A binder for this target has to cover a mostly greasy patch without ignoring the polar groups around it. The target is a cupin domain-containing protein from Lactobacillaceae, and the binder is a single chain of 84 residues. Everything reported here, structures and outcomes alike, was computed by modelling the complex and judging its interface; nothing was measured.

Target sequence: MNITEPKSQFGLGQKITNNPYYNGTIWTHEIPNFEYPMIASSITFSPGVRNNWHSQPSARILMVTDGEGWYQEQGKAAKHLTVGDIVKVPAGVKYWHGATKDSYFTHLILEDWSNSKPIWSDPVSDAEYNLLS
Starting binder, the first template: MEEEFVKKLAEKIKKELEKRYGDGDYEKLDPLLPYDKEKGIYTLIFIQPNKNPIFIIVQVKAKDEDDFKILSIGFLKLDLKKKR

Here is the predicted structure of the unmutated complex.
């Protein structure tokens, strides 16, 4: 279901407008209750906003909590995400994700703090992104 | 080898969760296994796809699947009543 305002059941957290690996405004909120080495965060994307292609050495779990988004691994078709969808991002796999054009998008992320540093690559161009419905 | 050990450990942890908290749909998410091999510390993540807590995160110190100690159990509840 499309949402027209940013929404997170954990709170939006810090608004970020200047990350070079994202093409627009996101919010991040680190969720307490996890001991090292696990990190849980809620990440909210403005409509049309996505990150660059990237990978990291450990797996991640994404779960959609609000809105609608896209997820794509290199060499595969993009996958439309809706609330309740869970994505298991394999270690070392190059991918991107973000909101659809018409919706804010919020997901939970679970990751290994000690081995989660991303290796960033190219942006997802407007031309590539606009081919998605 | 390591994958087999972790699978066996996860089954033992699942039974322990059932013992402590009752019946549940405790599934393990295979791709996320942060650990410290030198210290024998593993993190196992279980999902209950249709009821809270959605995620159950268990940190365990283990020599093998029969010699382990649960260090912590964390729960994450989510509101997922919106359309799927």
């Amino acid at each position: 279901m499309n949402i027209t305002e940013p929404k997170s059941q954990f709170g939006l957290g810090q608004k970020i407008t200047n990350n070079p690996y994202y093409n627009g405004t996101i919010w991040t909120h680190e969720i307490p209750n996890f001991e090292y080495p696990m990190i849980a965060s809620s990440i909210t994307f403005s409509p049309g906003v996505r990150n660059n292609w990237h990978s990291q050495p450990s797996a991640r779990i994404l779960m959609v909590t609000d809105g609608e988004g896209w997820y794509q691994e290199q060499g595969k078709a993009a996958k439309h995400l809706t609330v309740g969808d869970i994505v298991k991002v394999p270690a070392g796999v190059k991918y991107w994700h973000g909101a659809t054009k018409d919706s804010y998008f919020t997901h939970l992320i679970l990751e290994d703090w000690s081995n989660s540093k991303p290796i960033w690559s190219d942006p997802v161009s407007d031309a590539e992104y606009n081919l998605l419905s | 080898m390591e994958e087999e050990f972790v699978k066996k450990l996860a089954e033992k942890i699942k039974k322990e969760l059932e013992k402590r908290y009752g019946d549940g749909d405790y599934e393990k998410l295979d791709p996320l296994l942060p650990y410290d091999k030198e210290k024998g510390i593993y993190t196992l993540i279980f999902i209950q796809p249709n009821k809270n807590p959605i995620f159950i995160i268990v940190q365990v110190k283990a020599k093998d699947e029969d010699d382990f100690k649960i260090l912590s159990i964390g729960f994450l509840k989510l509101d997922l009543k919106k359309k799927r």

On the target, strand residues I61, M63, I86, L108 and L110 offer oily surface, and F10 and F34 add aromatic rings from the loops. Water is poorly suited to such surface, so a binder gains by covering it with side chains of the same character. Yet K88, R60, E111 and D112 carry charge nearby, and exposed loop backbone needs hydrogen-bonding partners. The first template met the patch with binder residues L29, L32, I45, I47, F55 and L76, among others. Each mutant below was compared with the template current at the time.

## L76T

The first mutant carried one swap, L76T, in the binder's fourth strand, and it was computed to be unfavorable. In the template, L76 packed against the target's F10, F34 and L108, two aromatic rings and a leucine. With T76 the model no longer settled on a dependable arrangement. Threonine is smaller and more polar than leucine, which probably left this greasy pocket poorly filled. The template was kept.

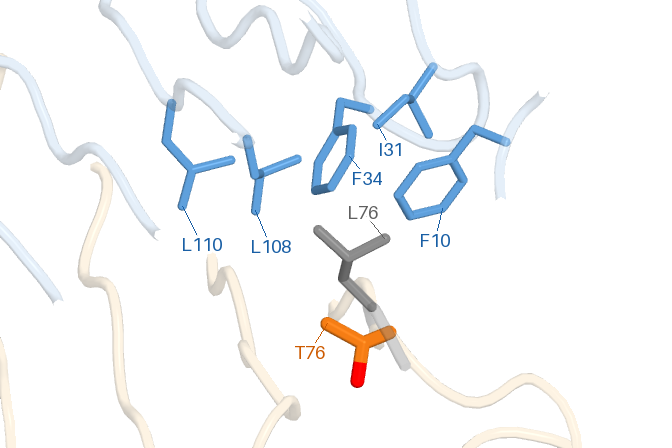
L76T laid onto the earlier design's pose, with the old side chain gray, the new one orange and the target's F10, I31, F34, L108 and L110 blue. These views use one predicted model apiece and draw its polar contacts as dashes; the text follows the consensus of the predictions, so the two can differ.

## I47T

The next mutant made the swap I47T in the binder's second strand. It scored below the template, which stayed unchanged. I47 had rested against one target residue, I86, an oily contact between two isoleucines. Once T47 replaced it, no contact could be assigned with confidence. The likely reason is again the loss of greasy surface, since threonine carries a hydroxyl where isoleucine has only hydrocarbon.

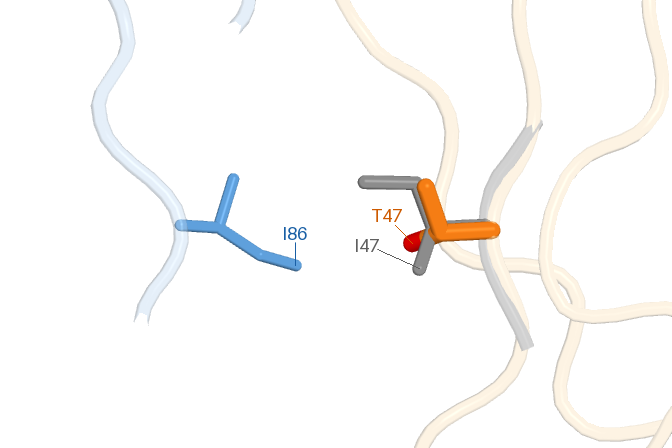
I47T laid onto the earlier design's pose, beside the target's I86.

## T43N and G74E

Two swaps came together here: T43N in the second strand and G74E in the fourth. The mutant was expected to be a weaker binder, so neither swap was carried forward. T43 had packed against the target's M38, whereas G74 had no steady contact with the target. The predicted placement of the pair was unreliable. Asparagine is more polar than threonine and may suit M38 less well, but the glutamate arrived at the same time, and the two effects can't be separated.

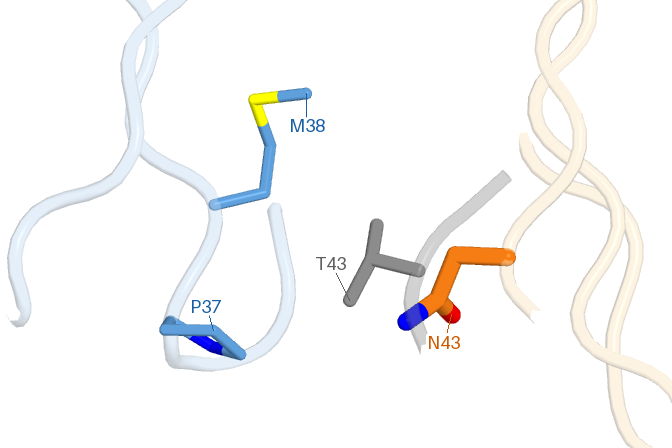
T43N near the target's P37 and M38.

## L29D and Q59I

This mutant combined L29D, in the first strand, with Q59I, in the third. It was inferior to the template by the score, and the template stood. L29 had covered the target's I61; Q59 had made only slight contact with the target's E35, Y36 and P37. Neither new residue gave a contact that could be trusted. A charged aspartate facing an isoleucine is a plausible cause, though the isoleucine at position 59 might have contributed.

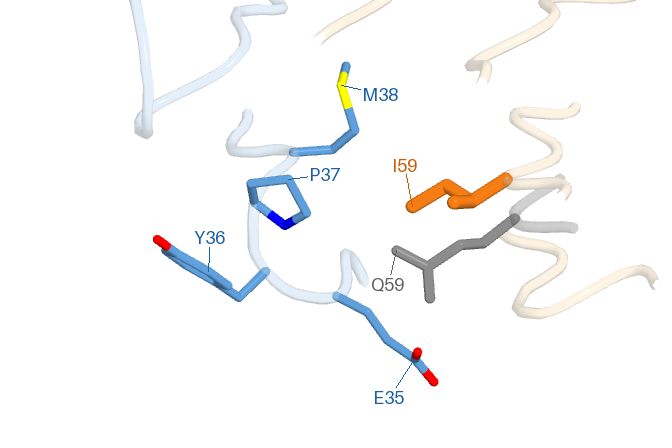
Q59I near the target's E35, Y36, P37 and M38.

## F55I and D79N

F55I, in the third strand, was paired with D79N, in a loop near the binder's C-terminus. The mutant scored level with the template, which was retained. F55 had spanned the target's I61, M63, L108 and L110; the smaller I55 kept only M63. N79 preserved the backbone hydrogen bond that D79 had made to the target's Q9. Elsewhere, binder residues I45, I47 and I54 lost contacts, while K77 gained a backbone hydrogen bond to Q9 and L80 reached V83. These gains may have offset the losses.

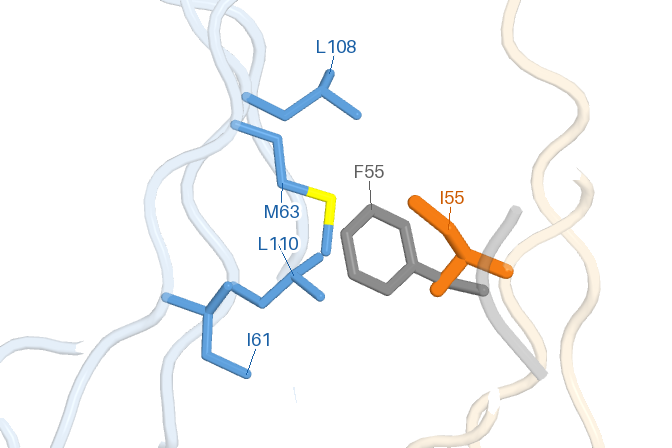
F55I near the target's I61, M63, L108 and L110.

## K82P

The single swap K82P changed a loop residue close to the binder's C-terminus. No real difference from the template was computed, and the lysine stayed. K82 had been in a mixed position: it formed a salt bridge with the target's D66 but also sat near the target's K7, which has the same charge. P82 made no steady contact at all. Removing one attraction and one repulsion together may explain why the balance hardly moved. I47 also lost its contact with I86.

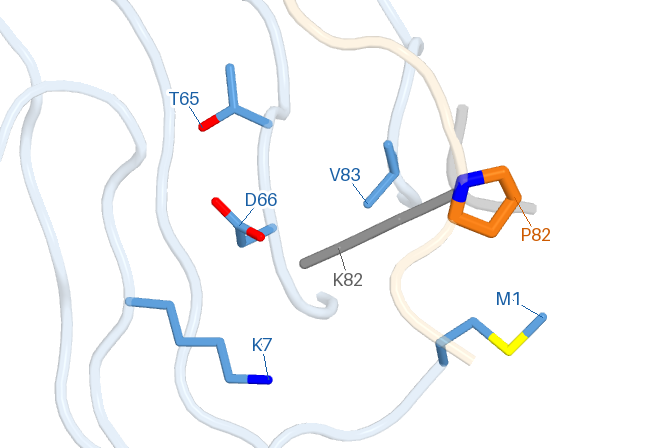
K82P near the target's M1, K7, T65, D66 and V83.

## T43Y and Q59E

Positions 43 and 59 were changed again, this time as T43Y and Q59E. The mutant was computed to be unfavorable, and the template kept its threonine and glutamine. T43 had packed on the target's M38, and Q59 had lightly touched E35, Y36 and P37. The new side chains had no dependable placement. Glutamate near the target's E35 would bring two negative charges close together, a possible source of trouble, but the bulky tyrosine came with it and can't be ruled out.

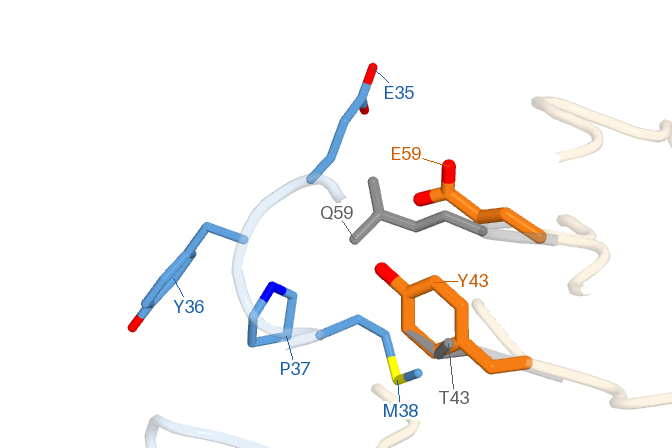
T43Y and Q59E near the target's E35, Y36, P37 and M38.

## P31E and L78N

This mutant joined P31E, in the first strand, to L78N, in the C-terminal loop. It scored below the template, so both swaps were dropped. P31 had made only a slight contact with the target's K88, while L78 had packed on F10, M63 and T65. Neither replacement could be placed reliably. The polar asparagine was probably a poor substitute for leucine beside F10 and M63, although the pairing leaves the glutamate's share unknown.

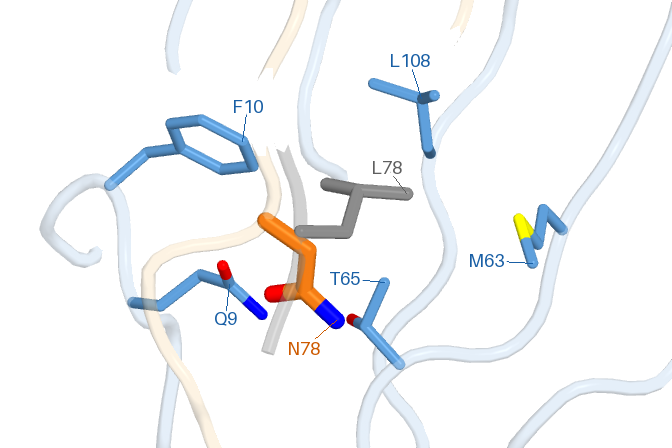
L78N laid onto the earlier design's pose, near the target's Q9, F10, M63, T65 and L108.

## D79G

D79G was a lone swap in the C-terminal loop, and it was expected to be a weaker binder. The template therefore kept D79, whose backbone was hydrogen-bonded to the target's Q9. That contact was no longer predicted with confidence in the mutant. Glycine still has a backbone, so losing the side chain doesn't by itself explain the result. Glycine's greater flexibility may have made the loop harder to hold in place.

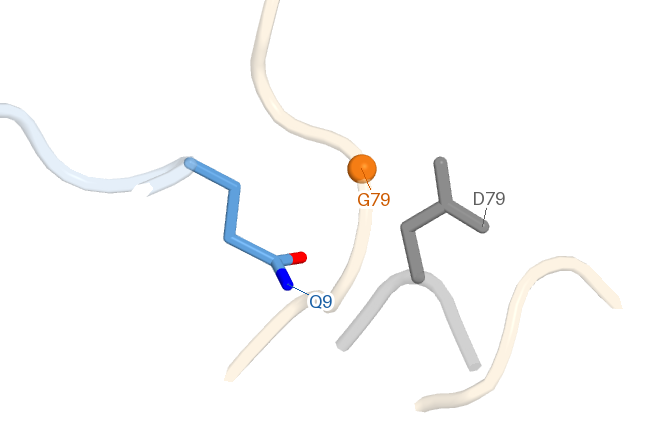
D79G beside the target's Q9.

## T43P and N52K

Here T43P, in the second strand, came with N52K, in a loop. By the score the mutant was inferior, and neither swap entered the template. T43 had again been the residue in contact, packing on the target's M38; N52 had touched nothing steadily. The modelled interface became uncertain. Proline fits poorly within most strands, which offers a reasonable explanation, but N52K was not tested separately.

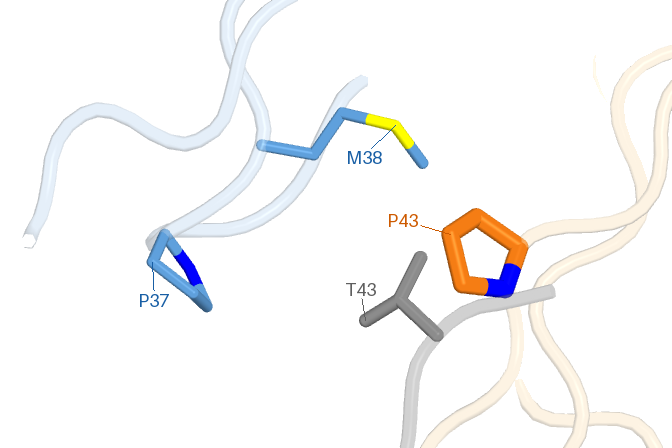
T43P near the target's P37 and M38.

## I54M

In the third strand, the single swap I54M exchanged one oily side chain for another. The mutant was computed to be about as favorable as the template, which was left alone. I54 had packed on the target's M63, and M54 found no steady partner. I45 also lost its contact with M38, while L80 gained one with V83. Because the greasy character was retained, a small effect is unsurprising, though the contacts alone don't settle why the loss at M63 cost so little.

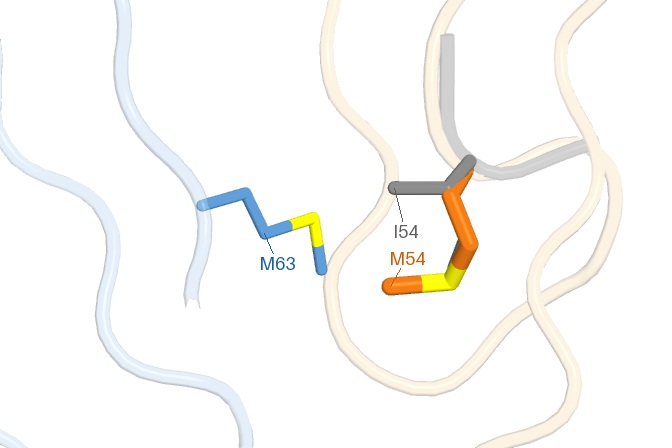
I54M beside the target's M63.

## L78T and K82N

L78T and K82N altered two residues of the C-terminal loop together. The mutant scored below the template, so L78 and K82 both remained. L78 had packed on the target's F10, M63 and T65; K82 had paired with D66 while lying near K7. Neither contact set survived in a form that could be trusted. Threonine offers less oily surface than leucine, a likely handicap beside F10 and M63, but the lysine's replacement may also have mattered.

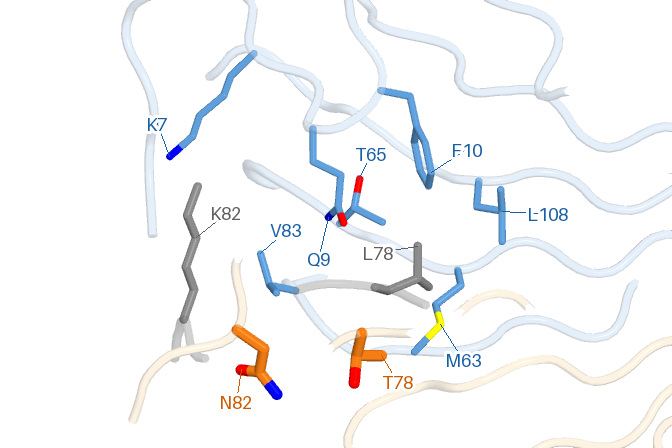
L78T and K82N laid onto the earlier design's pose, near the target's K7, Q9, F10, M63, T65, V83 and L108.

## P31S and F55Y

This mutant carried P31S, in the first strand, and F55Y, in the third. It was expected to be a stronger binder, and both swaps were built into a new template. S31 made a backbone hydrogen bond to the target's K88, which P31 had only grazed. F55 had covered I61, M63, L108 and L110; Y55 instead packed on M63, G84 and I86, and its side chain hydrogen-bonded to the backbone of G84.

The whole pose shifted. Binder residue D30 now packed on I61, and Y35 packed on N115 and made a backbone hydrogen bond to D112. I45, I47 and I54 each lost a contact. Tyrosine's mix of aromatic ring and hydroxyl seems suited to a site with both oily surface and open backbone, but the gain belongs to the pair.

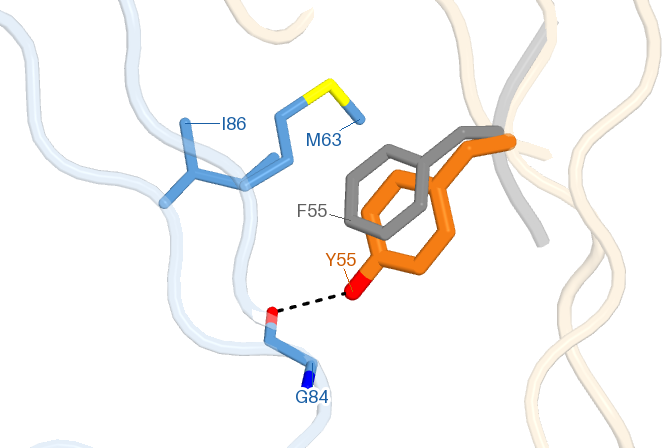
F55Y, with the old binder laid onto the new pose, near the target's M63, G84 and I86.

## L80F

Against the new template came L80F, a single swap in the C-terminal loop. The two were computed to be practically equal, and L80 was kept. In the shifted pose L80 packed on the target's V83, but F80 made only slight contact there. L32 also lost its contact with the target's R60. Phenylalanine is oily too, so the character of the position was preserved; its extra size brought no predicted benefit.

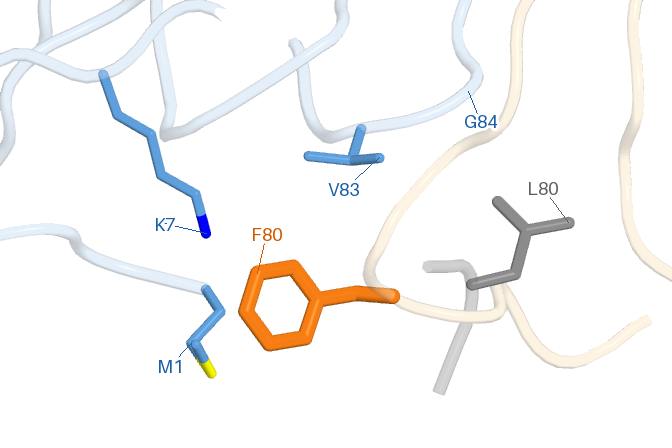
L80F near the target's M1, K7, V83 and G84.

## L33I and S72N

L33I, in a loop, was combined with S72N, in the fourth strand. The mutant was superior by the score, and both swaps passed into the template. I33 kept the same faint contact with the target's D112 that L33 had made. S72 had only brushed the target's N33, whereas the side chain of N72 hydrogen-bonded to that residue's backbone. Q59 also gained a side-chain hydrogen bond to the backbone of M38. The longer polar side chain of asparagine may have helped, but L33I shares the credit.

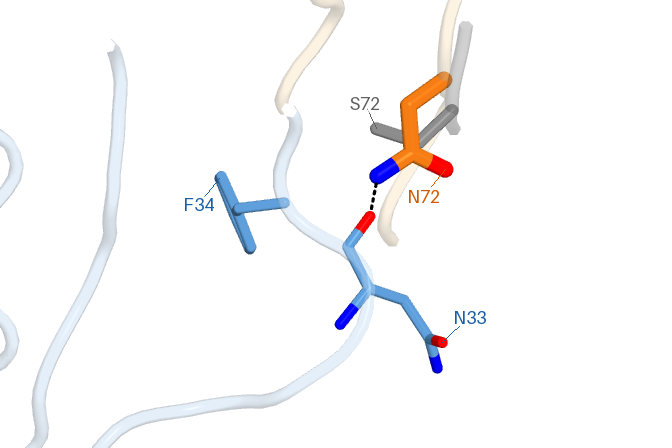
S72N near the target's N33 and F34.

## K51G and N72S

One swap here, N72S, restored the earlier serine, and the other, K51G, altered a loop residue with no steady target contact. The mutant scored about the same as the template, which kept K51 and N72. S72 lost the hydrogen bond to the backbone of N33, and Q59 lost its own to M38. I41, in the second strand, gained a contact with the target's E35. The asparagine's hydrogen bond therefore can't be shown to matter much, although K51G might have masked a small loss.

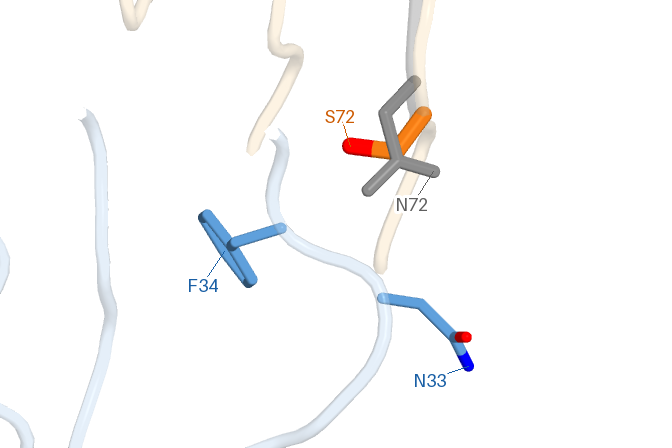
N72S near the target's N33 and F34.

## D30S and L71I

D30S, in the first strand, was joined by L71I, in the fourth. The mutant was computed to be far less favorable than the template, so D30 and L71 stayed. D30 had packed on the target's I61 and K88 and formed a salt bridge with K88; L71 had packed on E35. No reliable pose remained. Serine has no charge with which to answer the lysine, a probable part of the large loss, but L71I was never tried alone.

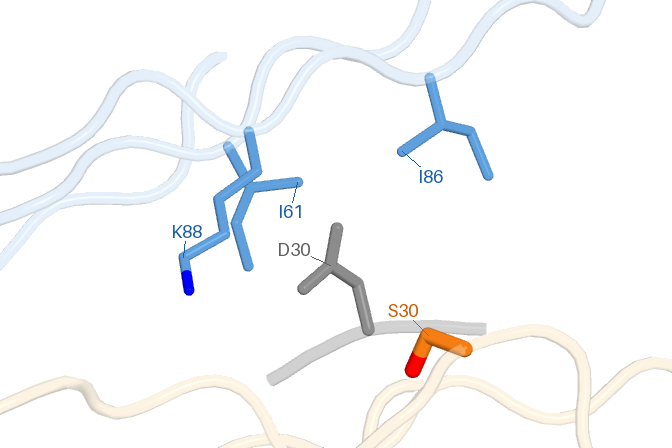
D30S near the target's I61, I86 and K88.

## I56A

The swap I56A replaced a third-strand isoleucine with the much smaller alanine. This mutant scored above the template and took its place. Neither I56 nor A56 had a steady contact with the target, so the interface contacts don't explain the gain. As the only change, however, I56A can be given the predicted improvement without sharing it.

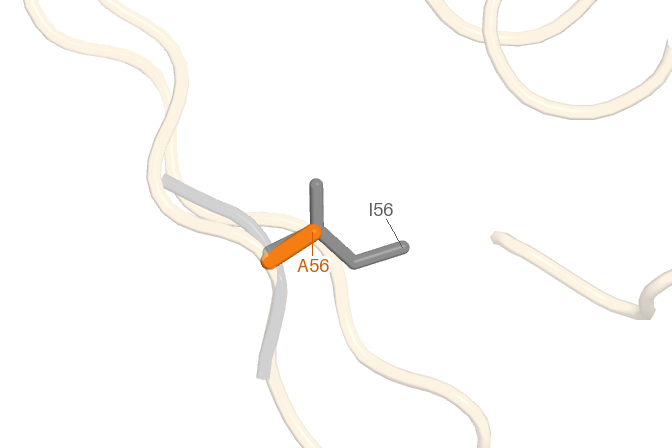
I56A, with no target residue close enough to be drawn.

## The finished design

The I56A mutant was the best design overall. It carried P31S, F55Y, L33I, S72N and I56A, and it was predicted to be far superior to the starting binder.

Final binder: MEEEFVKKLAEKIKKELEKRYGDGDYEKLDSLIPYDKEKGIYTLIFIQPNKNPIYAIVQVKAKDEDDFKILNIGFLKLDLKKKR

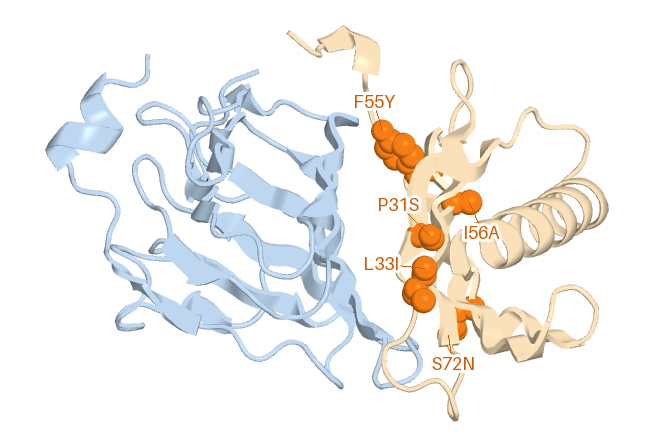
The whole final complex, with the target pale blue, the binder pale orange and the side chains that differ from the start shown as orange spheres.

## What this target wants from a binder

The predictions favor an oily core on the binder. In the final model L32, I45, I57 and L76 covered much of the target's I61, M63, L108 and L110, with L29 on I86 and L78 on T65 and V83. L76T alone was unfavorable, as was I47T, although I47 could lose its contact with I86 without a clear penalty. Polar swaps at 29 and 78 also did poorly, but always alongside another change. Oily replacements at 54 and 80 were tolerated.

Around that core, selective polarity was favored. Position 55 appeared to suit tyrosine, which could pack on M63 and I86 and reach the backbone of G84, though F55Y was tested only with P31S. An acid at 30 matched the target's K88, and losing it along with L71 was costly. Q59 hydrogen-bonded to the backbone of E35 and M38 in the final model, and both mutants that replaced it fared worse, each with a second swap. N72 offered a hydrogen bond of uncertain value.

The predictions advise against polar side chains in the oily core, glycine at 79, and casual changes at 43, where asparagine, tyrosine and proline all appeared in unfavorable pairs. They also suggest looking beyond direct contacts: I56A helped without touching the target.